# Designing a minibinder for a methylated-DNA--protein-cysteine methyltransferase

The target was methylated-DNA--protein-cysteine methyltransferase from Petrotogaceae.

Target sequence: MKTILSTDPGDIVIHIEGEKIVKIEFAKIKTSQIYDDKSKKFYDIIYSFLFGKLERVPITCFDMPGKTHFAKKVYNYLYMTEKGTVISYKELAQKVGNEKAYRVVGNLMKNNPLPIIIPCHRVIKSNGELGNFTPGIEWKEYLLNLEKYSIRR

Starting binder sequence: WLSKKEKKRKKKKRKRKIEYFEFQLRQLKHDVEKLKEGKKQGNDEMVELLKDDIRYTKEFLKEFEIDLDDDKEIVKEFLEEIEEILKELE

Structure prediction before any mutation:
Amino acid sequence: MKTILSTDPGDIVIHIEGEKIVKIEFAKIKTSQIYDDKSKKFYDIIYSFLFGKLERVPITCFDMPGKTHFAKKVYNYLYMTEKGTVISYKELAQKVGNEKAYRVVGNLMKNNPLPIIIPCHRVIKSNGELGNFTPGIEWKEYLLNLEKYSIRR
Amino acid sequence: WLSKKEKKRKKKKRKRKIEYFEFQLRQLKHDVEKLKEGKKQGNDEMVELLKDDIRYTKEFLKEFEIDLDDDKEIVKEFLEEIEEILKELE
């Protein structure tokens, strides 16, 4: 089951199984809206997070990703960060207890199944550059801008 | 016998473990304050969502407190306080 939230850069595709969001994807080209009354709850939650006052997607809406001890700590750290803040890949690796693992952190951001919910868009390079973002850099810029972070470069 | 370099590395690693938990505790304290405000305002939906988030974070900190070894007392009293608050809200 899925619902679609349309934005300026394109569509956010929200995949739902049972009572959980299981995947979020970005579509570069706007697609036809898929209507599903059962998915309206999750549409409204993501909408309220992106555009409203909801500070975090409630934990009851998803299962925290991460298959390893390290991955779980990385994703939990990010989930608890605040809108409008950023952290570097190296800083995040340091906070989780292994500053040498910044490449592993990069791969965890790349492979994050729940972008937006686990806010990998808040992870940037130490020099202030945005770095890569799998759906495209324009999506990372858009999400940071919604959170009122001033992008300089 | 630990070398000077090994002692410095071990101390730095211990400091980072504590900082990770301090961050999580700070966010948990923030959620508790939001929950108290929601209860005062009669916002039952917000209160229930925050209770679920607080329970999750508490169980996460319990699962990973072993990483603290001898330092786990840092979190223990706070987690007990959180349990009492959650019981009062039932």

All structures and binding outcomes described here were computed, not measured.

## Design 1

The first design made three substitutions in the binder: Q27R, H30R and T57S. In helix 1, Gln27 had rested against the target's Met80, while His30 had no regular partner. Thr57, in helix 2, had only grazed Met80.

Together they were predicted to weaken binding greatly. No reliable complex emerged, so the loss could not be traced to one substitution, and the starting binder remained the best design so far.

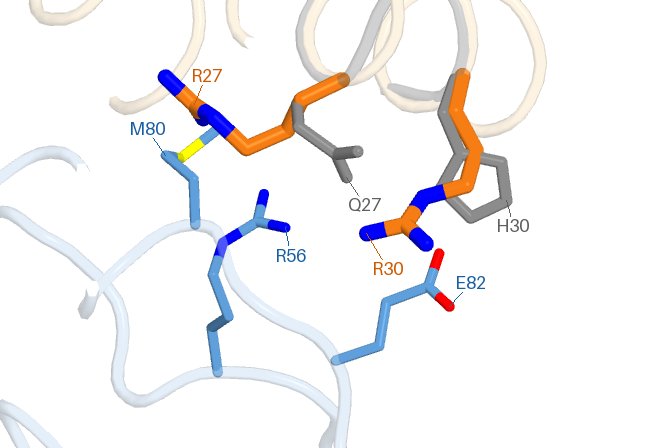
Q27R and H30R near the target's Arg56, Met80 and Glu82, with old side chains gray, new ones orange and target residues blue, as in all the close-ups. In every panel, a dashed line is a polar contact in that particular model; the discussion ignores those that don't recur across predictions.

## Design 2

R9Y in helix 1 was paired with L79I in helix 3. Neither original binder residue had consistently touched the target.

Predicted binding fell sharply, and the binder's placement became uncertain. The contacts did not explain this, although β-branched isoleucine suits helices less well than leucine and might have disturbed the fold.

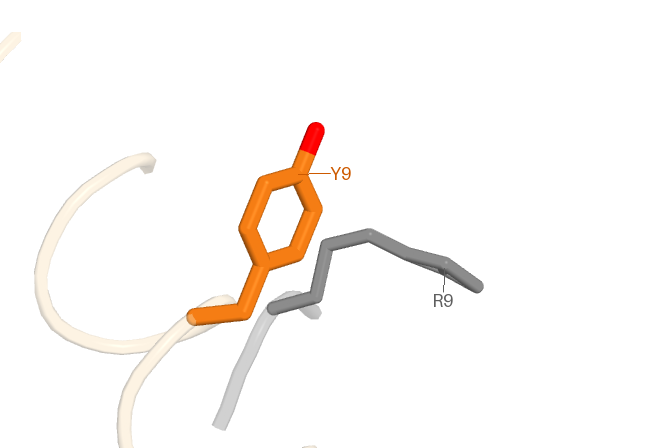
R9Y, with no target residue close enough to be drawn.

## Design 3

Next came R16H and L49E. Arg16 had lain against the target's Gln94 and Gly97 and formed a salt bridge with Glu99. Leu49 had covered the target's Pro58.

The pair was predicted to weaken binding severely, leaving no dependable model of the complex. Histidine is shorter than arginine and mostly uncharged, while glutamate is a poor partner for a nonpolar proline ring. Either mismatch could have contributed.

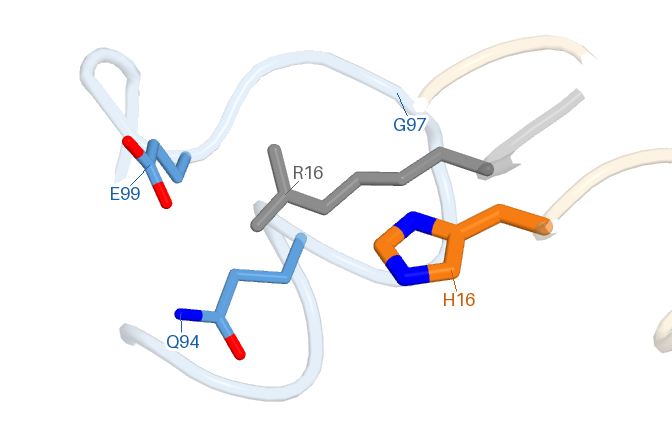
R16H beside the target's Gln94, Gly97 and Glu99.

## Design 4

Y20L and Y56F replaced two binder tyrosines. Tyr20 had hydrogen-bonded to the backbone of the target's Lys73 and packed against Lys73, Tyr77 and Val96. Tyr56 had contacted the target's Ile59, Met64 and Asn76, hydrogen-bonding to the last.

A large loss of binding was predicted, with no convincing docked arrangement. Both replacements lacked a hydroxyl, suggesting that nonpolar bulk alone was insufficient at one or both sites.

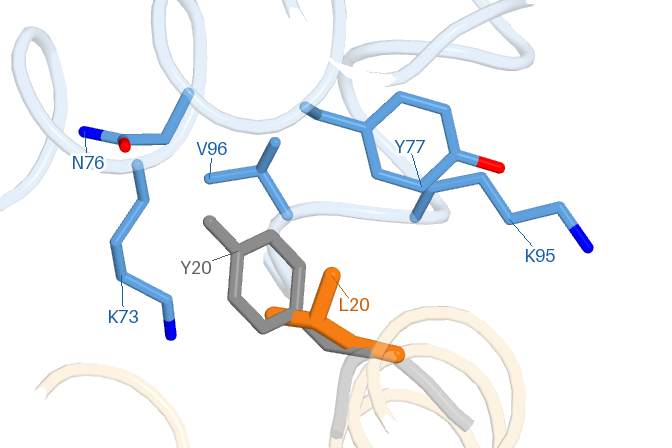
Y20L among the target's Lys73, Asn76, Tyr77, Lys95 and Val96.

## Design 5

Here Y20L was combined with K13L and T57S. Tyr20 had occupied the patch around the target's Lys73, Tyr77 and Val96. Lys13 had no lasting contact, and Thr57 only brushed the target's Met80.

Binding was again predicted to be far weaker, and the complex could not be modelled reliably. Losing the well-connected tyrosine was a plausible cause, but its effect was not isolated.

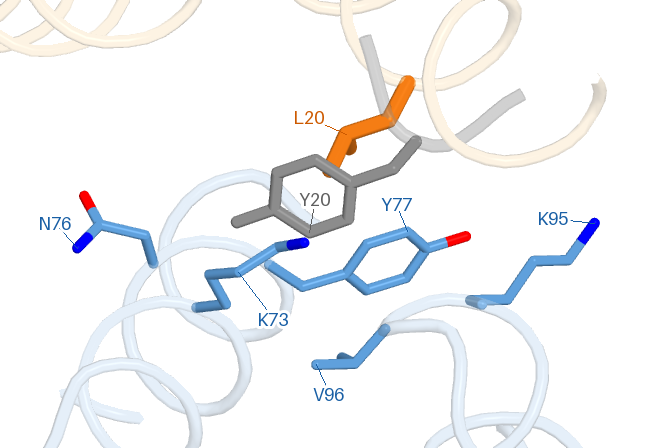
Y20L near the target's Lys73, Tyr77 and Val96.

## Design 6

F23Y and Y56L altered an aromatic residue on each contacting helix. Phe23 had nestled against the target's Tyr77, Met80 and Thr81, and Tyr56 had bridged its Ile59, Met64 and Asn76.

The prediction was a steep drop in binding, without a trustworthy pose. An added hydroxyl may have crowded position 23, while leucine at 56 could supply neither the ring nor the hydrogen bond.

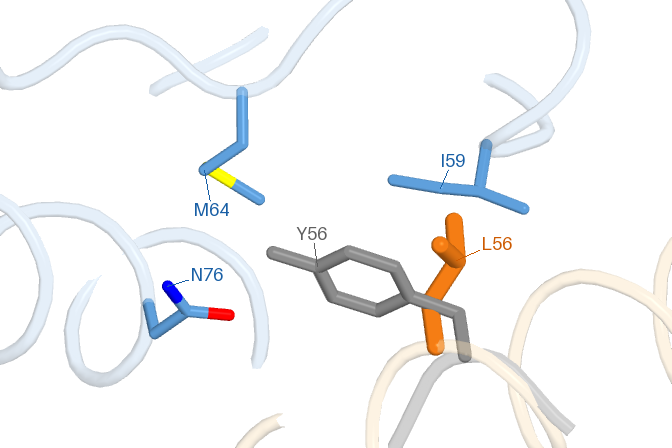
Y56L beside the target's Ile59, Met64 and Asn76.

## Design 7

This design carried Y20F and F60V. Tyr20 had hydrogen-bonded to the backbone of the target's Lys73, and Phe60 had leaned on Lys73 and Asn76.

These substitutions were predicted to weaken binding markedly, and no clear binding mode remained. One removed a hydroxyl and the other a ring, so both may have loosened the hold on the same target helix.

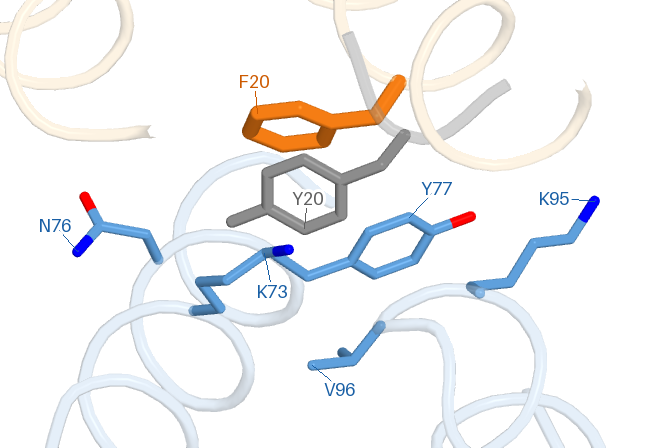
Y20F with the target's Lys73, Asn76, Tyr77, Lys95 and Val96.

## Design 8

K12P, Y20W and F23M all fell in helix 1. Lys12 had formed a salt bridge with the target's Glu99, while Tyr20 and Phe23 had shared its Tyr77.

Predicted binding was much weaker, with the binder's position unresolved. Proline lacks the backbone hydrogen a helix uses for bonding and may have distorted this one. Bulkier tryptophan or flexible methionine could also have spoiled the fit.

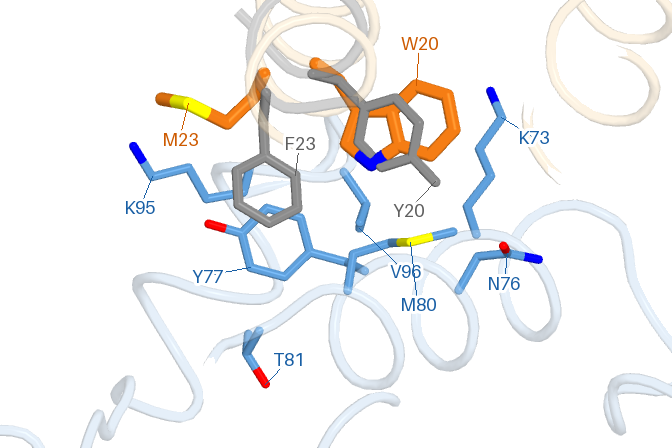
Y20W and F23M facing target residues including Lys73, Tyr77, Met80 and Thr81.

## Design 9

F23W and D31Y introduced larger rings. Phe23 had touched the target's Tyr77, Met80 and Thr81, and Asp31 had formed a salt bridge with its Arg56.

The combination was predicted to weaken binding substantially. Trp23 kept the target's Tyr77 and Met80 but lost Thr81, and Tyr31 packed against Arg56 and Met80. The binder's Tyr20 gained a hydrogen bond to the target's Asn76, while Asp53 lost one to the target's Ile59 backbone. The new contacts apparently did not repay the losses, which included a charge pair.

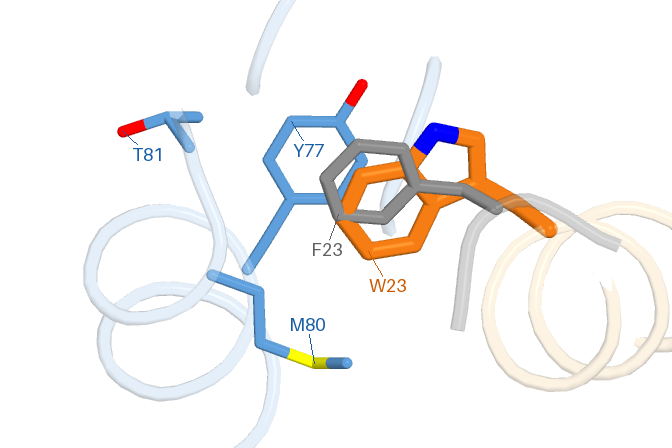
F23W against the target's Tyr77, Met80 and Thr81.

## Design 10

F23W was next joined by Q27L and E63D. Phe23 and Gln27 had both contacted the target's Met80, whereas Glu63 had scarcely reached its Lys72.

Much weaker binding was predicted, and no credible complex was obtained. A second poor result with tryptophan hinted at limited room at position 23, though it had other substitutions alongside it both times.

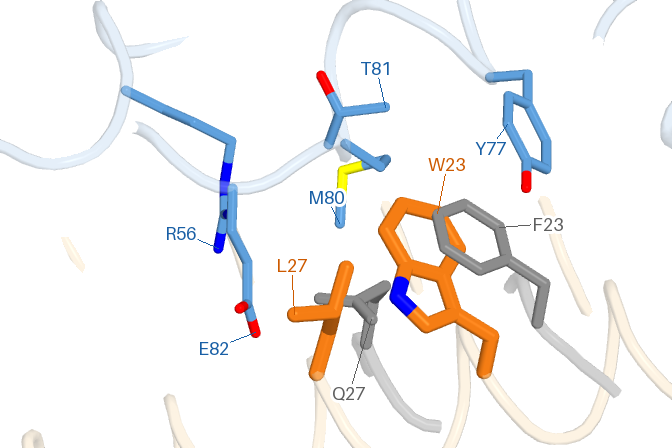
F23W and Q27L near the target's Arg56, Tyr77, Met80, Thr81 and Glu82.

## Design 11

The substitutions were F23I, D53T and Y56F. Asp53 had paired with the target's Arg56 and hydrogen-bonded to its Ile59 backbone. Phe23 had sat against the target's Tyr77, Met80 and Thr81, and Tyr56 had hydrogen-bonded to its Asn76.

The trio was predicted to weaken binding drastically, with no well-defined pose. A ring and a hydroxyl were removed together, and threonine may have been too short to provide substitute contacts.

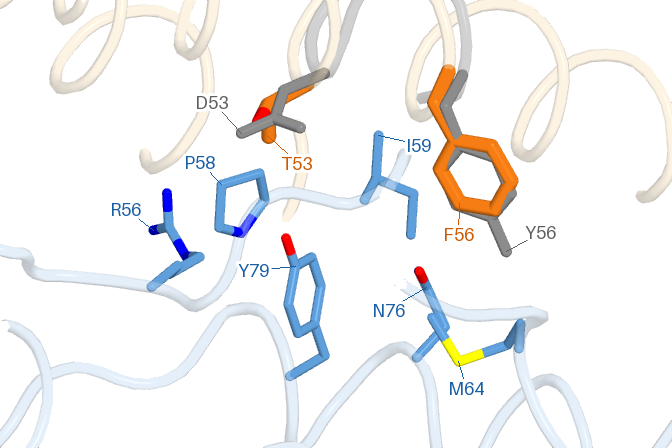
Y56F and D53T near target residues including Arg56, Ile59, Met64 and Asn76.

## Design 12

D53S, Y56P and E63V lay along helix 2. Asp53 had engaged the target's Arg56 and Ile59, and Tyr56 its Ile59, Met64 and Asn76. Glu63 had only skimmed the target's Lys72.

Predicted binding dropped heavily, and the docking was unreliable. Proline probably disrupted the helix as well as removing the tyrosine's contacts, though the other substitutions may have added to the loss.

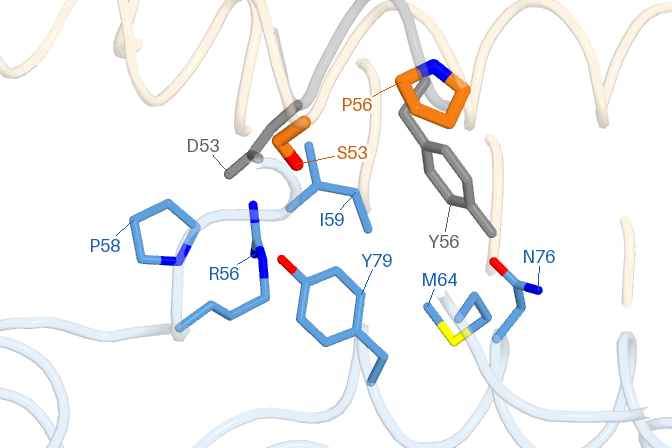
D53S and Y56P near the target's Arg56, Pro58, Ile59, Met64, Asn76 and Tyr79.

## Design 13

H30R and D52A were made together. His30 had lacked a steady partner, and Asp52 had rested on the target's Thr60.

This pair was predicted to strengthen binding, and both were carried forward in the best design so far. Arg30 formed a salt bridge with Glu82 in a target loop, while Ala52 lightly touched the target's Ile59 and Thr60. Arginine's reach and charge offered a likely explanation, but helix-favoring alanine may also have helped. H30R had fared poorly in design 1, so its value seemed to depend on the accompanying substitutions.

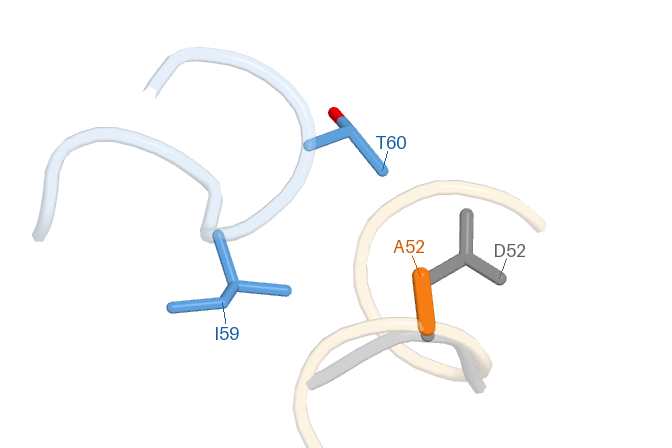
D52A beside the target's Ile59 and Thr60.

## Design 14

R9Y, Q27R and D53Q were added to design 13. Arg9 had no stable contact, and Gln27 had packed against the target's Met80. Asp53 had a salt bridge to the target's Arg56 and both packed against Ile59 and hydrogen-bonded to its backbone.

The set was predicted to strengthen binding further, making this the best design so far, with all three retained. Arg27 kept the packing and added a hydrogen bond to the backbone of the target's Met80. Gln53 gave up aspartate's polar bonds but lay against the target's Arg56 and Ile59 and hydrogen-bonded to its Tyr79. Tyr9 found no regular partner. The longer side chains at 27 and 53 plausibly reached new bonding sites, although neither was tested alone.

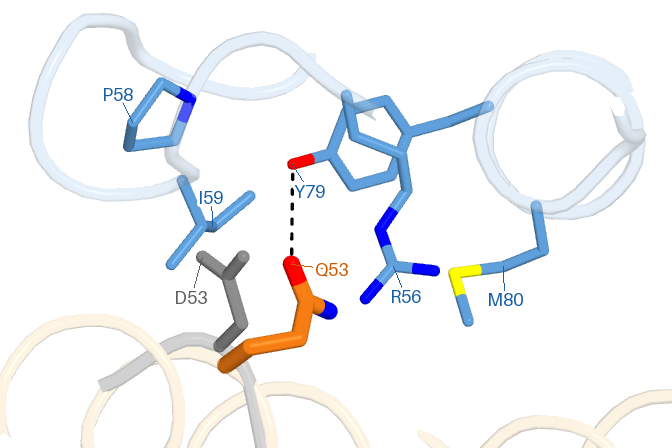
D53Q among the target's Arg56, Pro58, Ile59, Tyr79 and Met80.

## Design 15

K13L and Y20L were introduced into design 14. Lys13 had just grazed the target's Gly97. Tyr20 had contacted the target's Lys73, Tyr77, Lys95 and Val96 and hydrogen-bonded to the Lys73 backbone.

They were predicted to weaken binding greatly. The binder shifted, with Leu20 retaining only the target's Tyr77 and Leu13 brushing its Gln94. Phe23 slid from the target's Tyr77 and Met80 to Glu82, Arg16 left the target's Gln94, and Gln24 picked up its Met80. This suggested that Tyr20 had helped hold helix 1 in register.

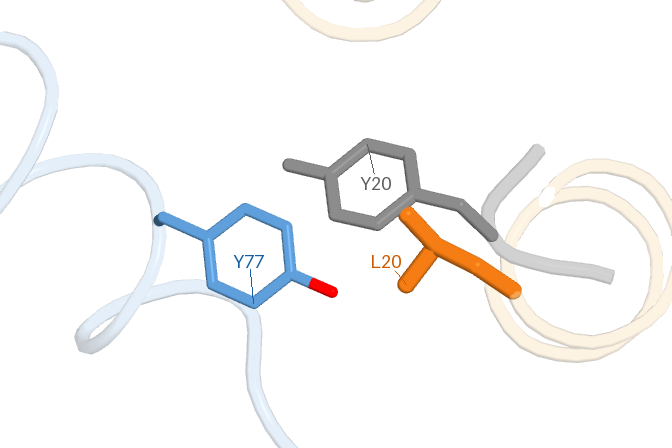
Y20L beside the target's Tyr77, with the old binder laid onto the new pose.

## Design 16

K13L, K17D and T57S were also tried on design 14. Lys13 had lightly touched the target's Gly97, while Lys17 and Thr57 had no persistent contacts.

Weaker binding was predicted, and the substitutions were dropped. Asp17 barely reached the target's Lys73, and Leu13 and Ser57 had no steady partners. Elsewhere, Arg16 lost the target's Gln94, and Phe64 lost its His69 and Lys72. The effect seemed indirect, perhaps because aspartate and serine support helices poorly.

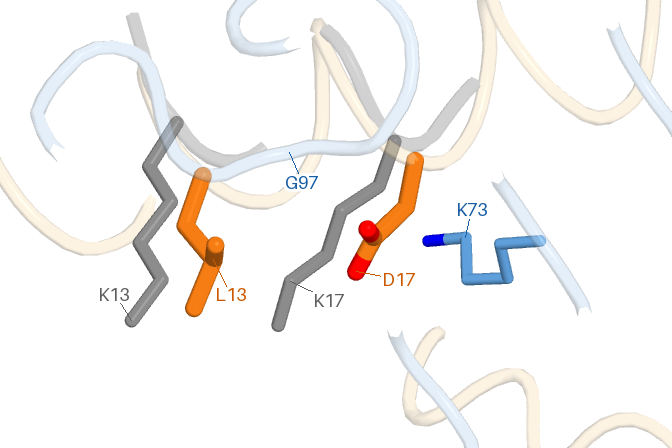
K17D and K13L near the target's Lys73 and Gly97.

## What the target favors

Design 14 was the best overall, carrying R9Y, Q27R, H30R, D52A and D53Q. Its interface was modelled with confidence, and it was predicted to bind far more strongly than the starting binder.

Final binder sequence: WLSKKEKKYKKKKRKRKIEYFEFQLRRLKRDVEKLKEGKKQGNDEMVELLKAQIRYTKEFLKEFEIDLDDDKEIVKEFLEEIEEILKELE

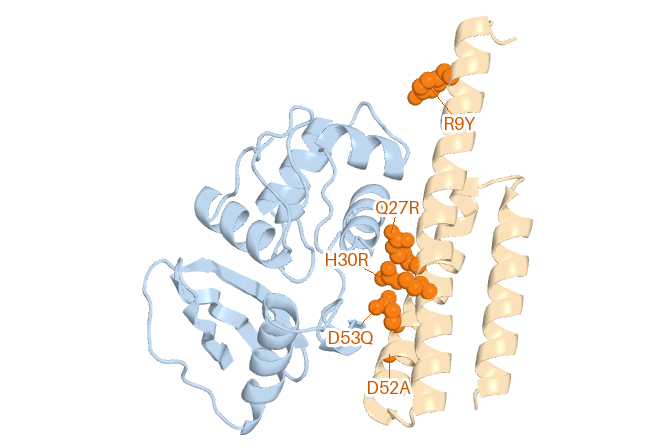
The final complex, with the target pale blue, the binder pale orange and side chains that differ from the start as orange spheres.

The predictions favored aromatic binder residues along the target helix spanning His69 to Met80. Tyrosines at 20 and 56 combined packing with hydrogen bonds to the target's Lys73 backbone and Asn76, respectively. Phe23 covered the target's Tyr77, Met80 and Thr81, Phe60 its Lys73 and Asn76, and Phe64 its His69, Lys72 and Lys73.

Around this core, the models favored long polar side chains: Arg27 for the target's Met80 backbone, Arg30 for its Glu82 and Gln53 for its Tyr79. The binder's Asp31 and Asp67 complemented the target's Arg56 and Lys73, while Leu49 covered the target's Pro58 and Arg16 rested on its Gln94.

The predictions argued against replacing the aromatic residues at 20, 23, 56 and 60, placing proline within the helices, or giving up the charge at 31. Every design containing T57S also fared worse. Because substitutions were always made in groups, these preferences remained inferences about individual positions.